The starting design is a 64-residue helical minibinder set against a metallophosphoesterase from Gammaproteobacteria. All structures and effects on binding described here are computed rather than measured, so they may be mistaken.

Target sequence: MMLLQAESNSYGRDFVVGDIHGYYQLLIRELERVDFDRKHDRLFAVGDLIDRGPDSLACISLLGEDWFYAVRGNHEQMMINALSRDDEVLYQLWLFNGGGWSSEWDRATLKALAERLDELLPLAIEVDTPWGRLGIVHAEPGSEWGADNFADTQRLLWSREGVWQEKTTSCRNIDLVVVGHTPVERPVLLGNVLHIDTGAFCTGKLTLMPLESVFQLRSLSSAK

Starting design: MEIEEFLNNSLSEEARERYSEEEIERLYDLAEEVVKTRSLKAVRRFISELRYLRKKYGDPRDGF

Computed backbone of the complex, before any changes:
Amino acid sequence: MMLLQAESNSYGRDFVVGDIHGYYQLLIRELERVDFDRKHDRLFAVGDLIDRGPDSLACISLLGEDWFYAVRGNHEQMMINALSRDDEVLYQLWLFNGGGWSSEWDRATLKALAERLDELLPLAIEVDTPWGRLGIVHAEPGSEWGADNFADTQRLLWSREGVWQEKTTSCRNIDLVVVGHTPVERPVLLGNVLHIDTGAFCTGKLTLMPLESVFQLRSLSSAK
Amino acid sequence: MEIEEFLNNSLSEEARERYSEEEIERLYDLAEEVVKTRSLKAVRRFISELRYLRKKYGDPRDGF
């Protein structure tokens, strides 16, 4: 699936969260901090649920919850490619790149899991909100929001040039985009693209923000 | 393509600043050998070099 569209939440709040990388307990602590209501609130993750951290399977299990949504990250794509193709070179590279948790499981179980992730994880999510339309992709959305630009999976999953070059060019046809992938010290808005990967795997800081606050950052940036 | 992306993802910004130009070039040469041969021997050499550099510079966060 290329794009998931989520209608506005009339019953509760919506939140975004940065790269979790298997740090399930950090996520639980953030959900507790905001008094997250699993019946009425929704959580949208920027991908990279797995690898590095101690609880990749627990993070994957969140995809079974009706309040949890995620785009595909490059780490999920590495797992999917290695296992769906039975490619031992890609598998060894994925293990080195944080997929070592998989060594505890037989290959048939891992392959079934990878096929499930391939089914469940869209490349992009679009969320209607009272403040505008929000896009979510893992790395970088490109210059225009829309299905024609979602064919560039390299940009969507792997690009770091926006952060590294501090690009301020906005993505057209969307009010805001939230992304992860490239660690930043604190959330940073470049154009209309908000980067929220605060490097949980190395800093212990997992950024979880309500969408109201995300749109308030845009309003402050525009006033300047 | 996939191997080049892997290498780019395996080198943090800190690592790119700390490793010598020669060390970076060797990593790209080893990655290219993985692309050309698709052999586990080439993969192990590439991974071994990355591990060596992480130990040499003492950066536990290197690679992501």

The binder meets the target mainly through helices 1 and 4. On helix 1, E2 forms a salt bridge with target R85, E5 and N9 hydrogen-bond to target Q154 and R160 respectively, and F6 rests against target L93, F96 and N97. Helix 4 runs past target V89 and L93 and gathers I47, L50, R51 and R54 around target F96. From the binder's loops, R38 pairs with target D87 and the terminal F64 lies against target N97.

Each variant is made from, and compared with, the best design so far, called the template.

## Variant 1: R38Q and S39T

These neighboring loop mutations rank lower than the starting design. R38 has a salt bridge to target D87 and leans on V89, while S39 has no lasting contact. Neutral glutamine cannot keep a charge pair, which may matter, but the variant cannot be placed reliably on the target and neither mutation is tested alone.

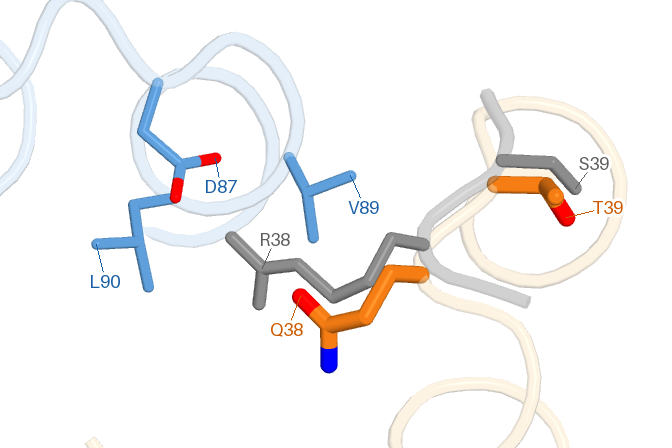
R38Q and S39T near target D87, V89 and L90, with old side chains in gray, new ones in orange and target residues in blue. Throughout, dashed lines are the polar contacts of just the one model drawn; the text goes by what most predictions agree on, which may be fewer bonds.

## Variant 2: R38A and F64L

Combining R38A with F64L is computed to be unfavorable. Alanine removes the charge that pairs with target D87, and leucine replaces the ring lying against target N97. Either loss could contribute, but the modelled binding mode is too uncertain to show what the new side chains do.

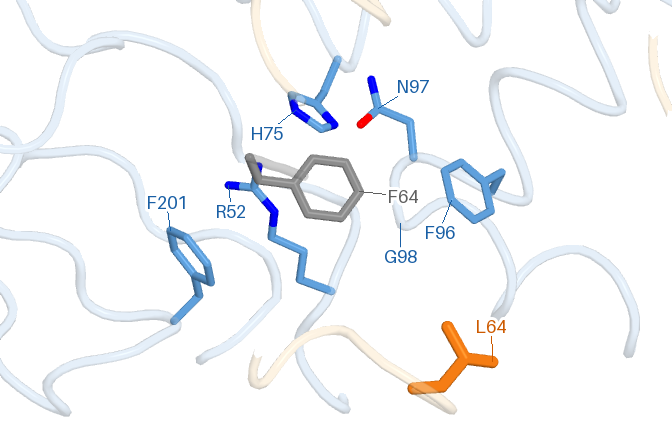
F64L, with the variant laid onto the template's pose, among target R52, H75, F96, N97, G98 and F201.

## Variant 3: S10P and R61Q

The predicted effect of S10P with R61Q is negative. In the template, S10 makes no consistent contact and the loop residue R61 only grazes target F201, so little direct contact is at stake. Proline lacks the backbone NH that a helix uses for hydrogen bonding and may distort helix 1, although no dependable pose is available to check this.

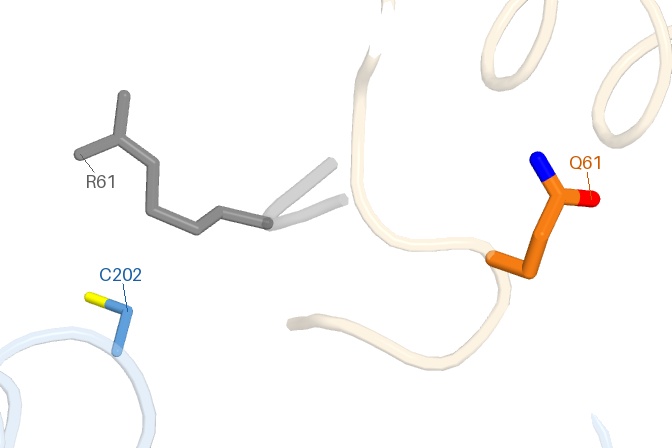
R61Q near target C202, with the variant superimposed on the template's pose.

## Variant 4: F6M

With F6M, in helix 1, the design ranks far higher. Phenylalanine contacts target L93, F96 and N97. Methionine keeps L93, reaches M78, L90, W94 and W158, and the residue gains a backbone hydrogen bond with N97. Its slim, flexible side chain probably enters a hydrophobic recess that the rigid ring cannot.

The rest of the helix engages too: binder I3 meets target L90, binder L7 meets target L93, and binder N9 hydrogen-bonds to target N97. Binder R38 and F46 lose their packing against target V89 and L93, respectively. This variant becomes the template.

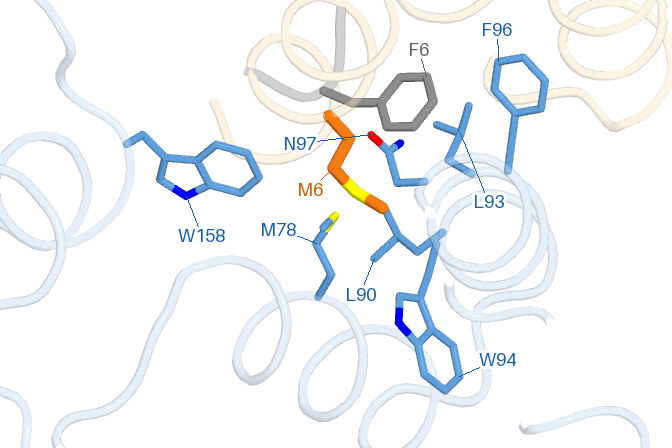
F6M among target M78, L90, L93, W94, F96, N97 and W158.

## Variant 5: L50Y

L50Y, in helix 4, ranks lower than the new template. Both side chains lie against target F96, and binder F46 now joins them. However, binder L7 leaves target L93, and the hydrogen bonds that the template's S10 and E13 make to target N97 and W164 disappear. The larger ring may be accommodated at the expense of the other helices.

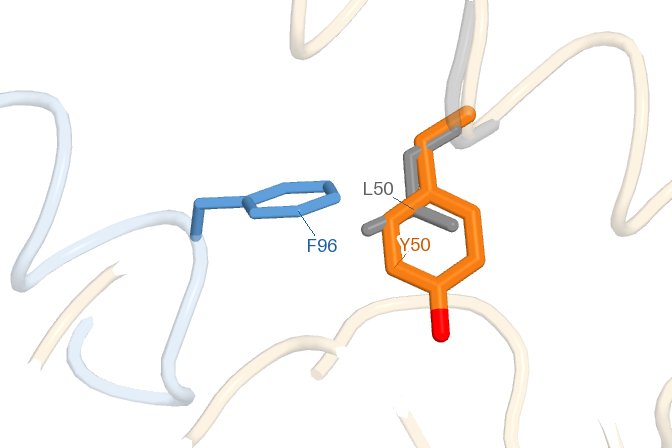
L50Y beside target F96.

## Variant 6: S10T and F64L

Together, S10T and F64L are computed to be unfavorable. Threonine preserves serine's contacts with target F96 and N97, whereas leucine only brushes target R52, against which F64 rests in this template. New contacts appear, including a salt bridge from binder E13 to target R160, but binder E5 and M6 lose their hydrogen bonds to target Q154 and N97. The exchange seems a poor one, though its cost cannot be assigned to either mutation.

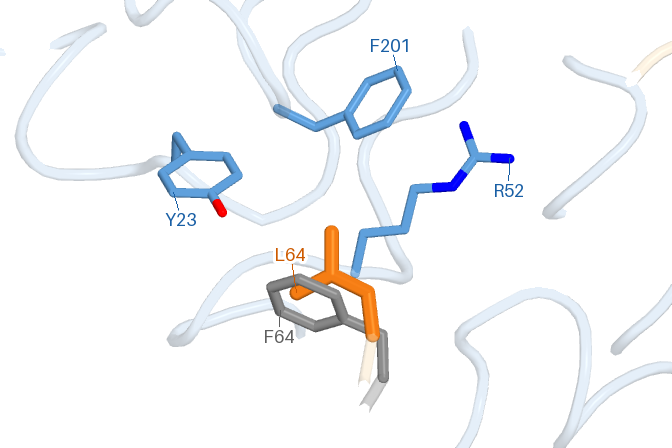
F64L near target Y23, R52 and F201.

## Variant 7: I47F

The helix 4 mutation I47F has a strongly negative predicted effect. Phenylalanine keeps isoleucine's contact with target F96 and adds L93, but binder V43 parts from target V89 and binder S10 loses its hydrogen bond to target N97. The ring may act as a wedge, touching more of the target itself while displacing other parts of the binder.

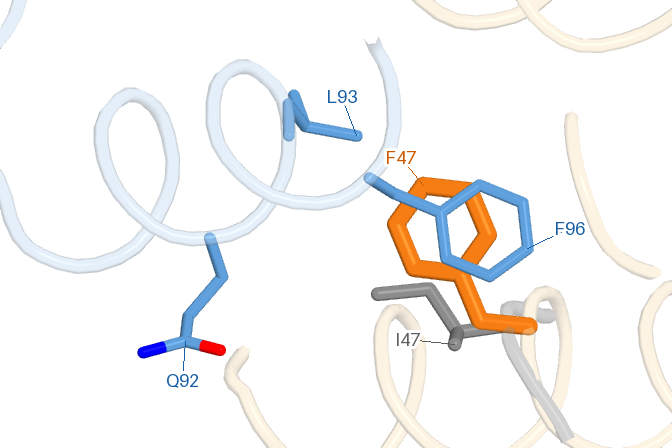
I47F with target Q92, L93 and F96.

## Variant 8: L7I

L7I leaves the ranking about the same, so the template is kept. Isoleucine branches closer to the backbone and only just reaches target L93, where leucine sits more firmly. Binder N9 gains a hydrogen bond to target N74 as binder S10 loses its own to target N97, and these small changes may offset each other.

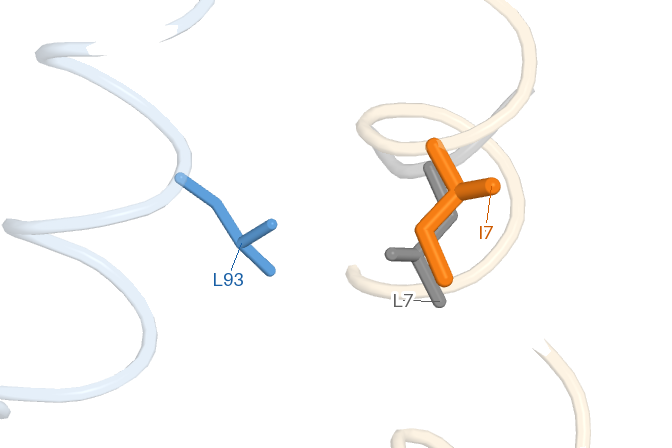
L7I beside target L93.

## Variant 9: E5Q and R54E

The pair E5Q and R54E is computed to be roughly neutral and is not carried forward. Q5 stays against target W158 but drops the hydrogen bond to Q154. E54 retains little of arginine's contact with target F96, while binder F46 returns to target L93. Even a charge reversal at position 54 is thus tolerated here, although the mutations could be masking each other.

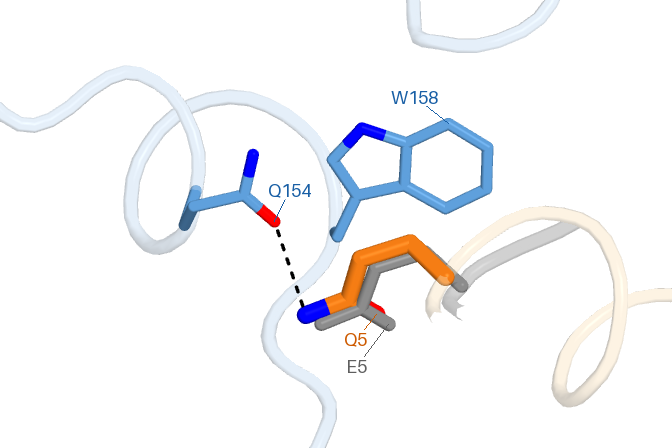
E5Q with target Q154 and W158.

## Variant 10: E2T

E2T, near the start of helix 1, ranks far lower. Glutamate forms a salt bridge with target R85, whereas threonine finds no stable partner. The binder shifts: its R38 and F46 regain contacts, but its I3 comes away from target L90 and L93, and its E5 from target W158. The long acidic side chain appears to hold this end of the helix in position.

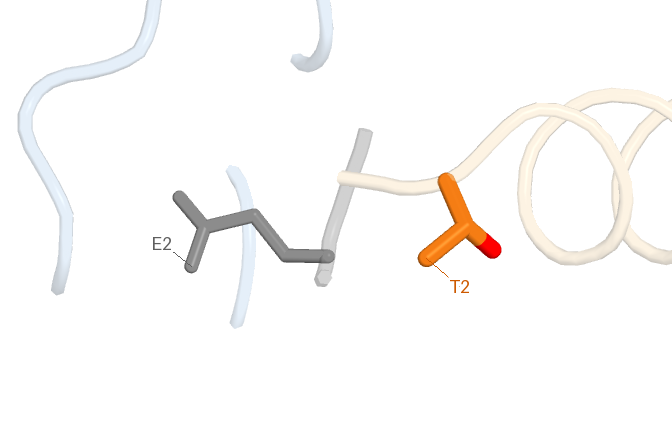
E2T, with the template binder laid onto the new pose and no target residue near enough to draw.

## Variant 11: I3M and L7M

Introducing I3M and L7M into helix 1 is computed to be highly unfavorable. M3 still meets target L90 and L93, M7 still meets L93, and helix 4 even gains some contact. The contacts do not explain the result. Flexible methionines may cost more to order than the branched residues they replace, but that is conjecture.

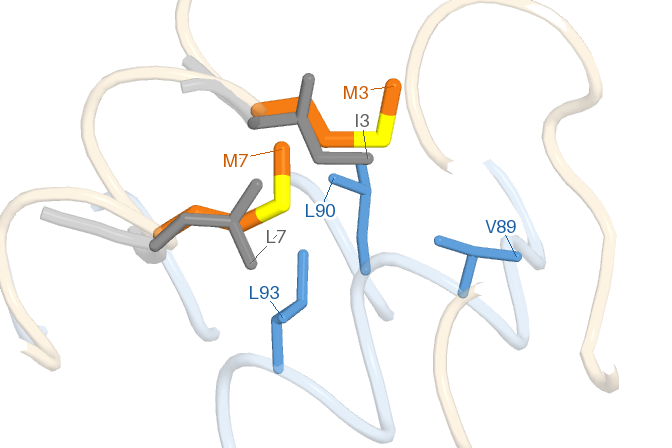
I3M and L7M near target V89, L90 and L93.

## Variant 12: E2S

For E2S, the predicted effect is large and negative. Serine, like threonine, cannot keep the salt bridge to target R85, and the binder again moves. Its I3 loses target L90 and L93, and its M6 loses target M78. Similar results from both short, neutral replacements suggest that glutamate's reach, its charge or both support the nearby hydrophobic packing.

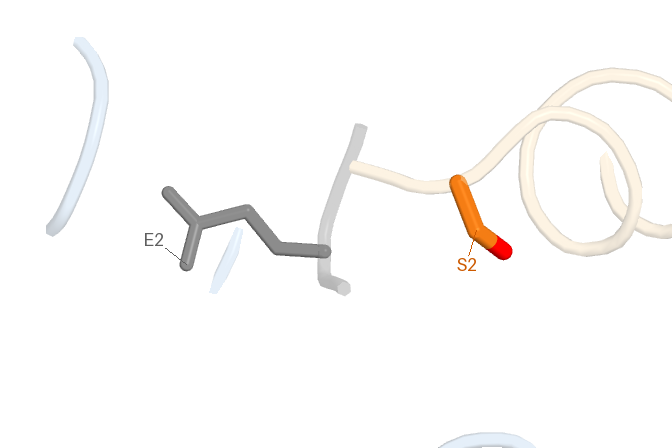
E2S, with the template binder superimposed on the new pose and no target residue within drawing range.

## Variant 13: L50P

The L50P variant ranks lower. Proline still touches target F96, as leucine does, and binder F64 gains target C202, so lost contacts are not the evident cause. Strain from a proline within helix 4 is plausible. Taken with L50Y, this suggests that leucine offers both a suitable size and a good helical backbone.

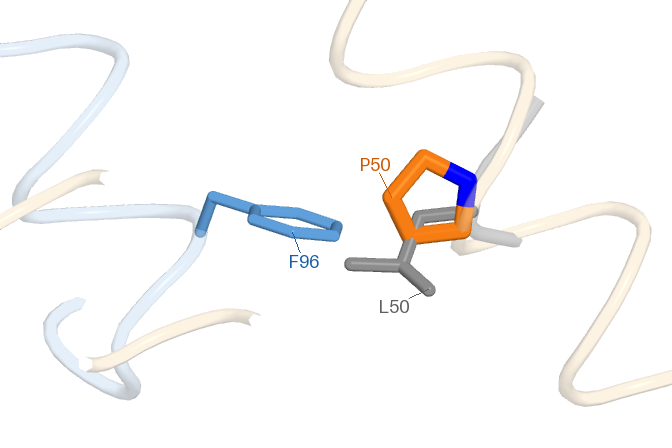
L50P next to target F96.

## Variant 14: E13N

E13N, in helix 2, has essentially no predicted effect, and the template stays. Glutamate lies against target W164 and hydrogen-bonds to it, while the shorter asparagine makes no persistent contact. Binder F64 meanwhile picks up target F201. Either the W164 interaction contributes little, or this gain makes up for it.

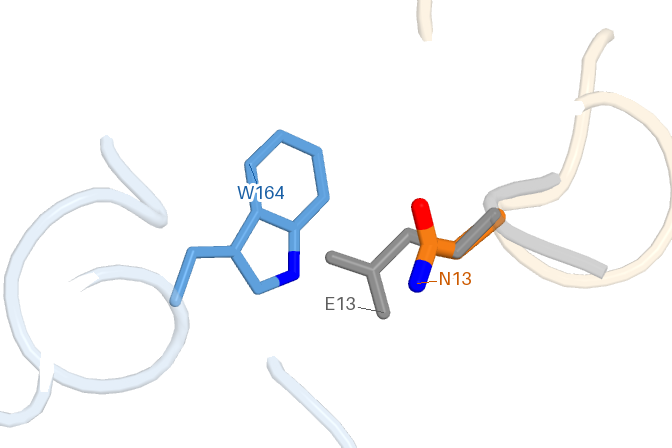
E13N near target W164.

## Variant 15: E5N and G63N

E5N with G63N is computed to be favorable. N5 keeps glutamate's hydrogen bond to target Q154 and its contact with W158, using a shorter, uncharged side chain. Loop position 63 has no regular contact before or after. Its neighbor F64 gains target F201, while binder M6 and L7 give up target W158 and L93, respectively.

A better fit at position 5 or a reshaped terminal loop could be responsible, and the contacts do not decide between them. Both mutations join F6M in the template.

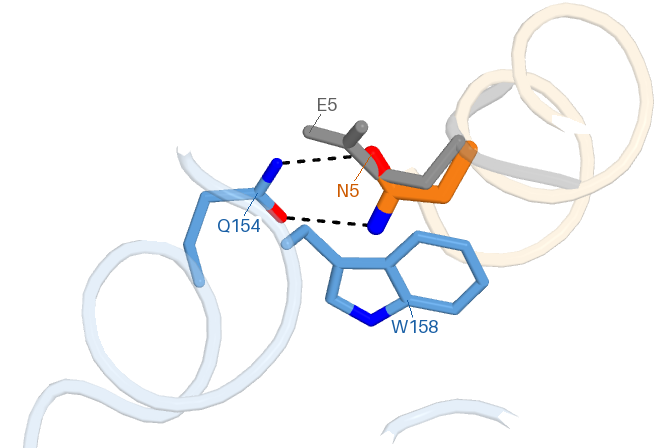
E5N with target Q154 and W158.

## Variant 16: N9E

N9E ranks about level with the updated template and is not adopted. Asparagine's hydrogen bonds to target N97 and R160 give way to salt bridges with R52 and R160, while contact with W158 remains. Charge pairs look attractive, but stripping water from a carboxylate is costly and may cancel the benefit.

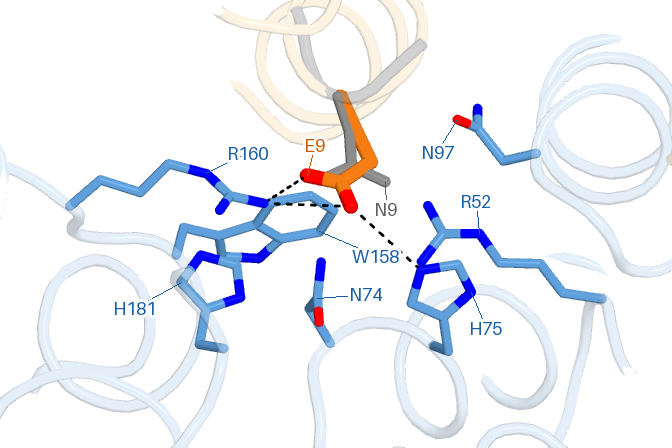
N9E among target R52, N74, H75, N97, W158, R160 and H181.

## Variant 17: R38K and R54Q

Making R38K and R54Q together has a negative predicted effect. Position 38 only skims target V89 as either arginine or lysine. The clearer change is at 54, where glutamine loses most of arginine's contact with target F96. Yet R54E loosens the same contact in a roughly neutral variant, so this loss alone is not a sufficient explanation, and R38K may contribute.

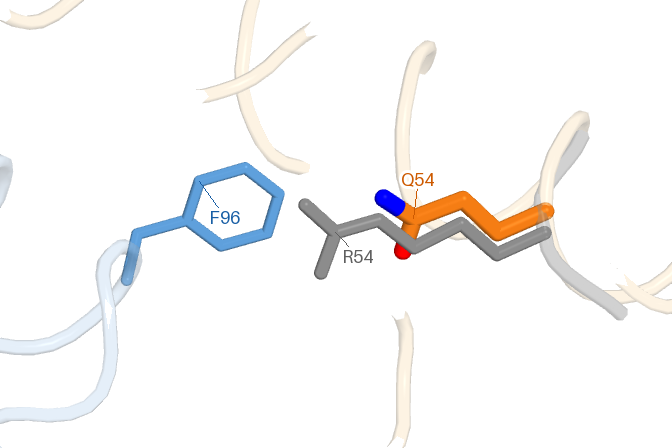
R54Q beside target F96.

## Variant 18: F64Y

With F64Y the ranking is essentially unchanged, and the template is retained. Tyrosine rests against target R52 and F201 just as phenylalanine does. The shared ring probably provides the interaction, with the hydroxyl adding little.

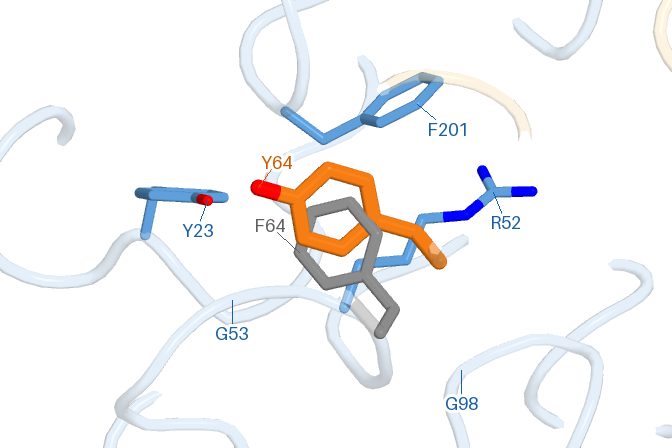
F64Y among target Y23, R52, G53, G98 and F201.

## The resulting design

The best design overall is variant 15, carrying E5N, F6M and G63N. It ranks far higher than the starting design, and its interface is predicted with confidence.

Final sequence: MEIENMLNNSLSEEARERYSEEEIERLYDLAEEVVKTRSLKAVRRFISELRYLRKKYGDPRDNF

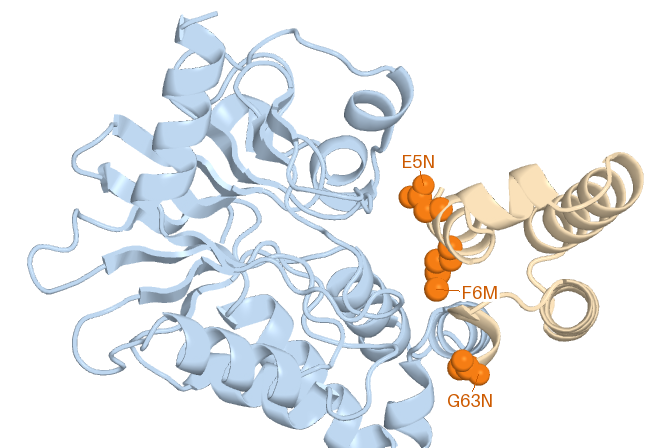
The whole final complex, with the target in pale blue, the binder in pale orange and side chains that differ from the start as orange spheres.

## What this target wants from a binder

The predictions favor a helix seated on the hydrophobic patch formed by target M78, L90, L93 and W94. Methionine at binder position 6 suits this patch far better than phenylalanine, with I3 covering its edge. That preference is local, since methionines at 3 and 7 together are strongly disfavored. Position 2 favors glutamate over short hydroxyl side chains. In the final model E2 hydrogen-bonds to target N81 and touches L90 instead of pairing with R85, so its reach may matter as much as any particular salt bridge.

Polar residues line the same helix: binder N5 engages target Q154 and W158, N9 engages target N97, W158 and R160, and S10 meets target F96 and N97. Asparagine at 5 is favored in combination with N63, while adding a charge at 9 or removing one at 13 makes little predicted difference.

On helix 4, L40 and V43 cover target E88, V89 and L93, and I47, L50, R51 and R54 surround target F96. The predictions favor medium-sized aliphatic side chains at 47 and 50, and argue against the aromatic rings tried there and against proline at 50. At position 64, either phenylalanine or tyrosine serves against target R52 and F201. Variants that put leucine there, or replace R38 or S10, all rank lower, though always alongside another mutation. Above all, the predictions favor keeping helix 1 seated, and avoiding extra bulk that gains a local contact while loosening the rest of the interface.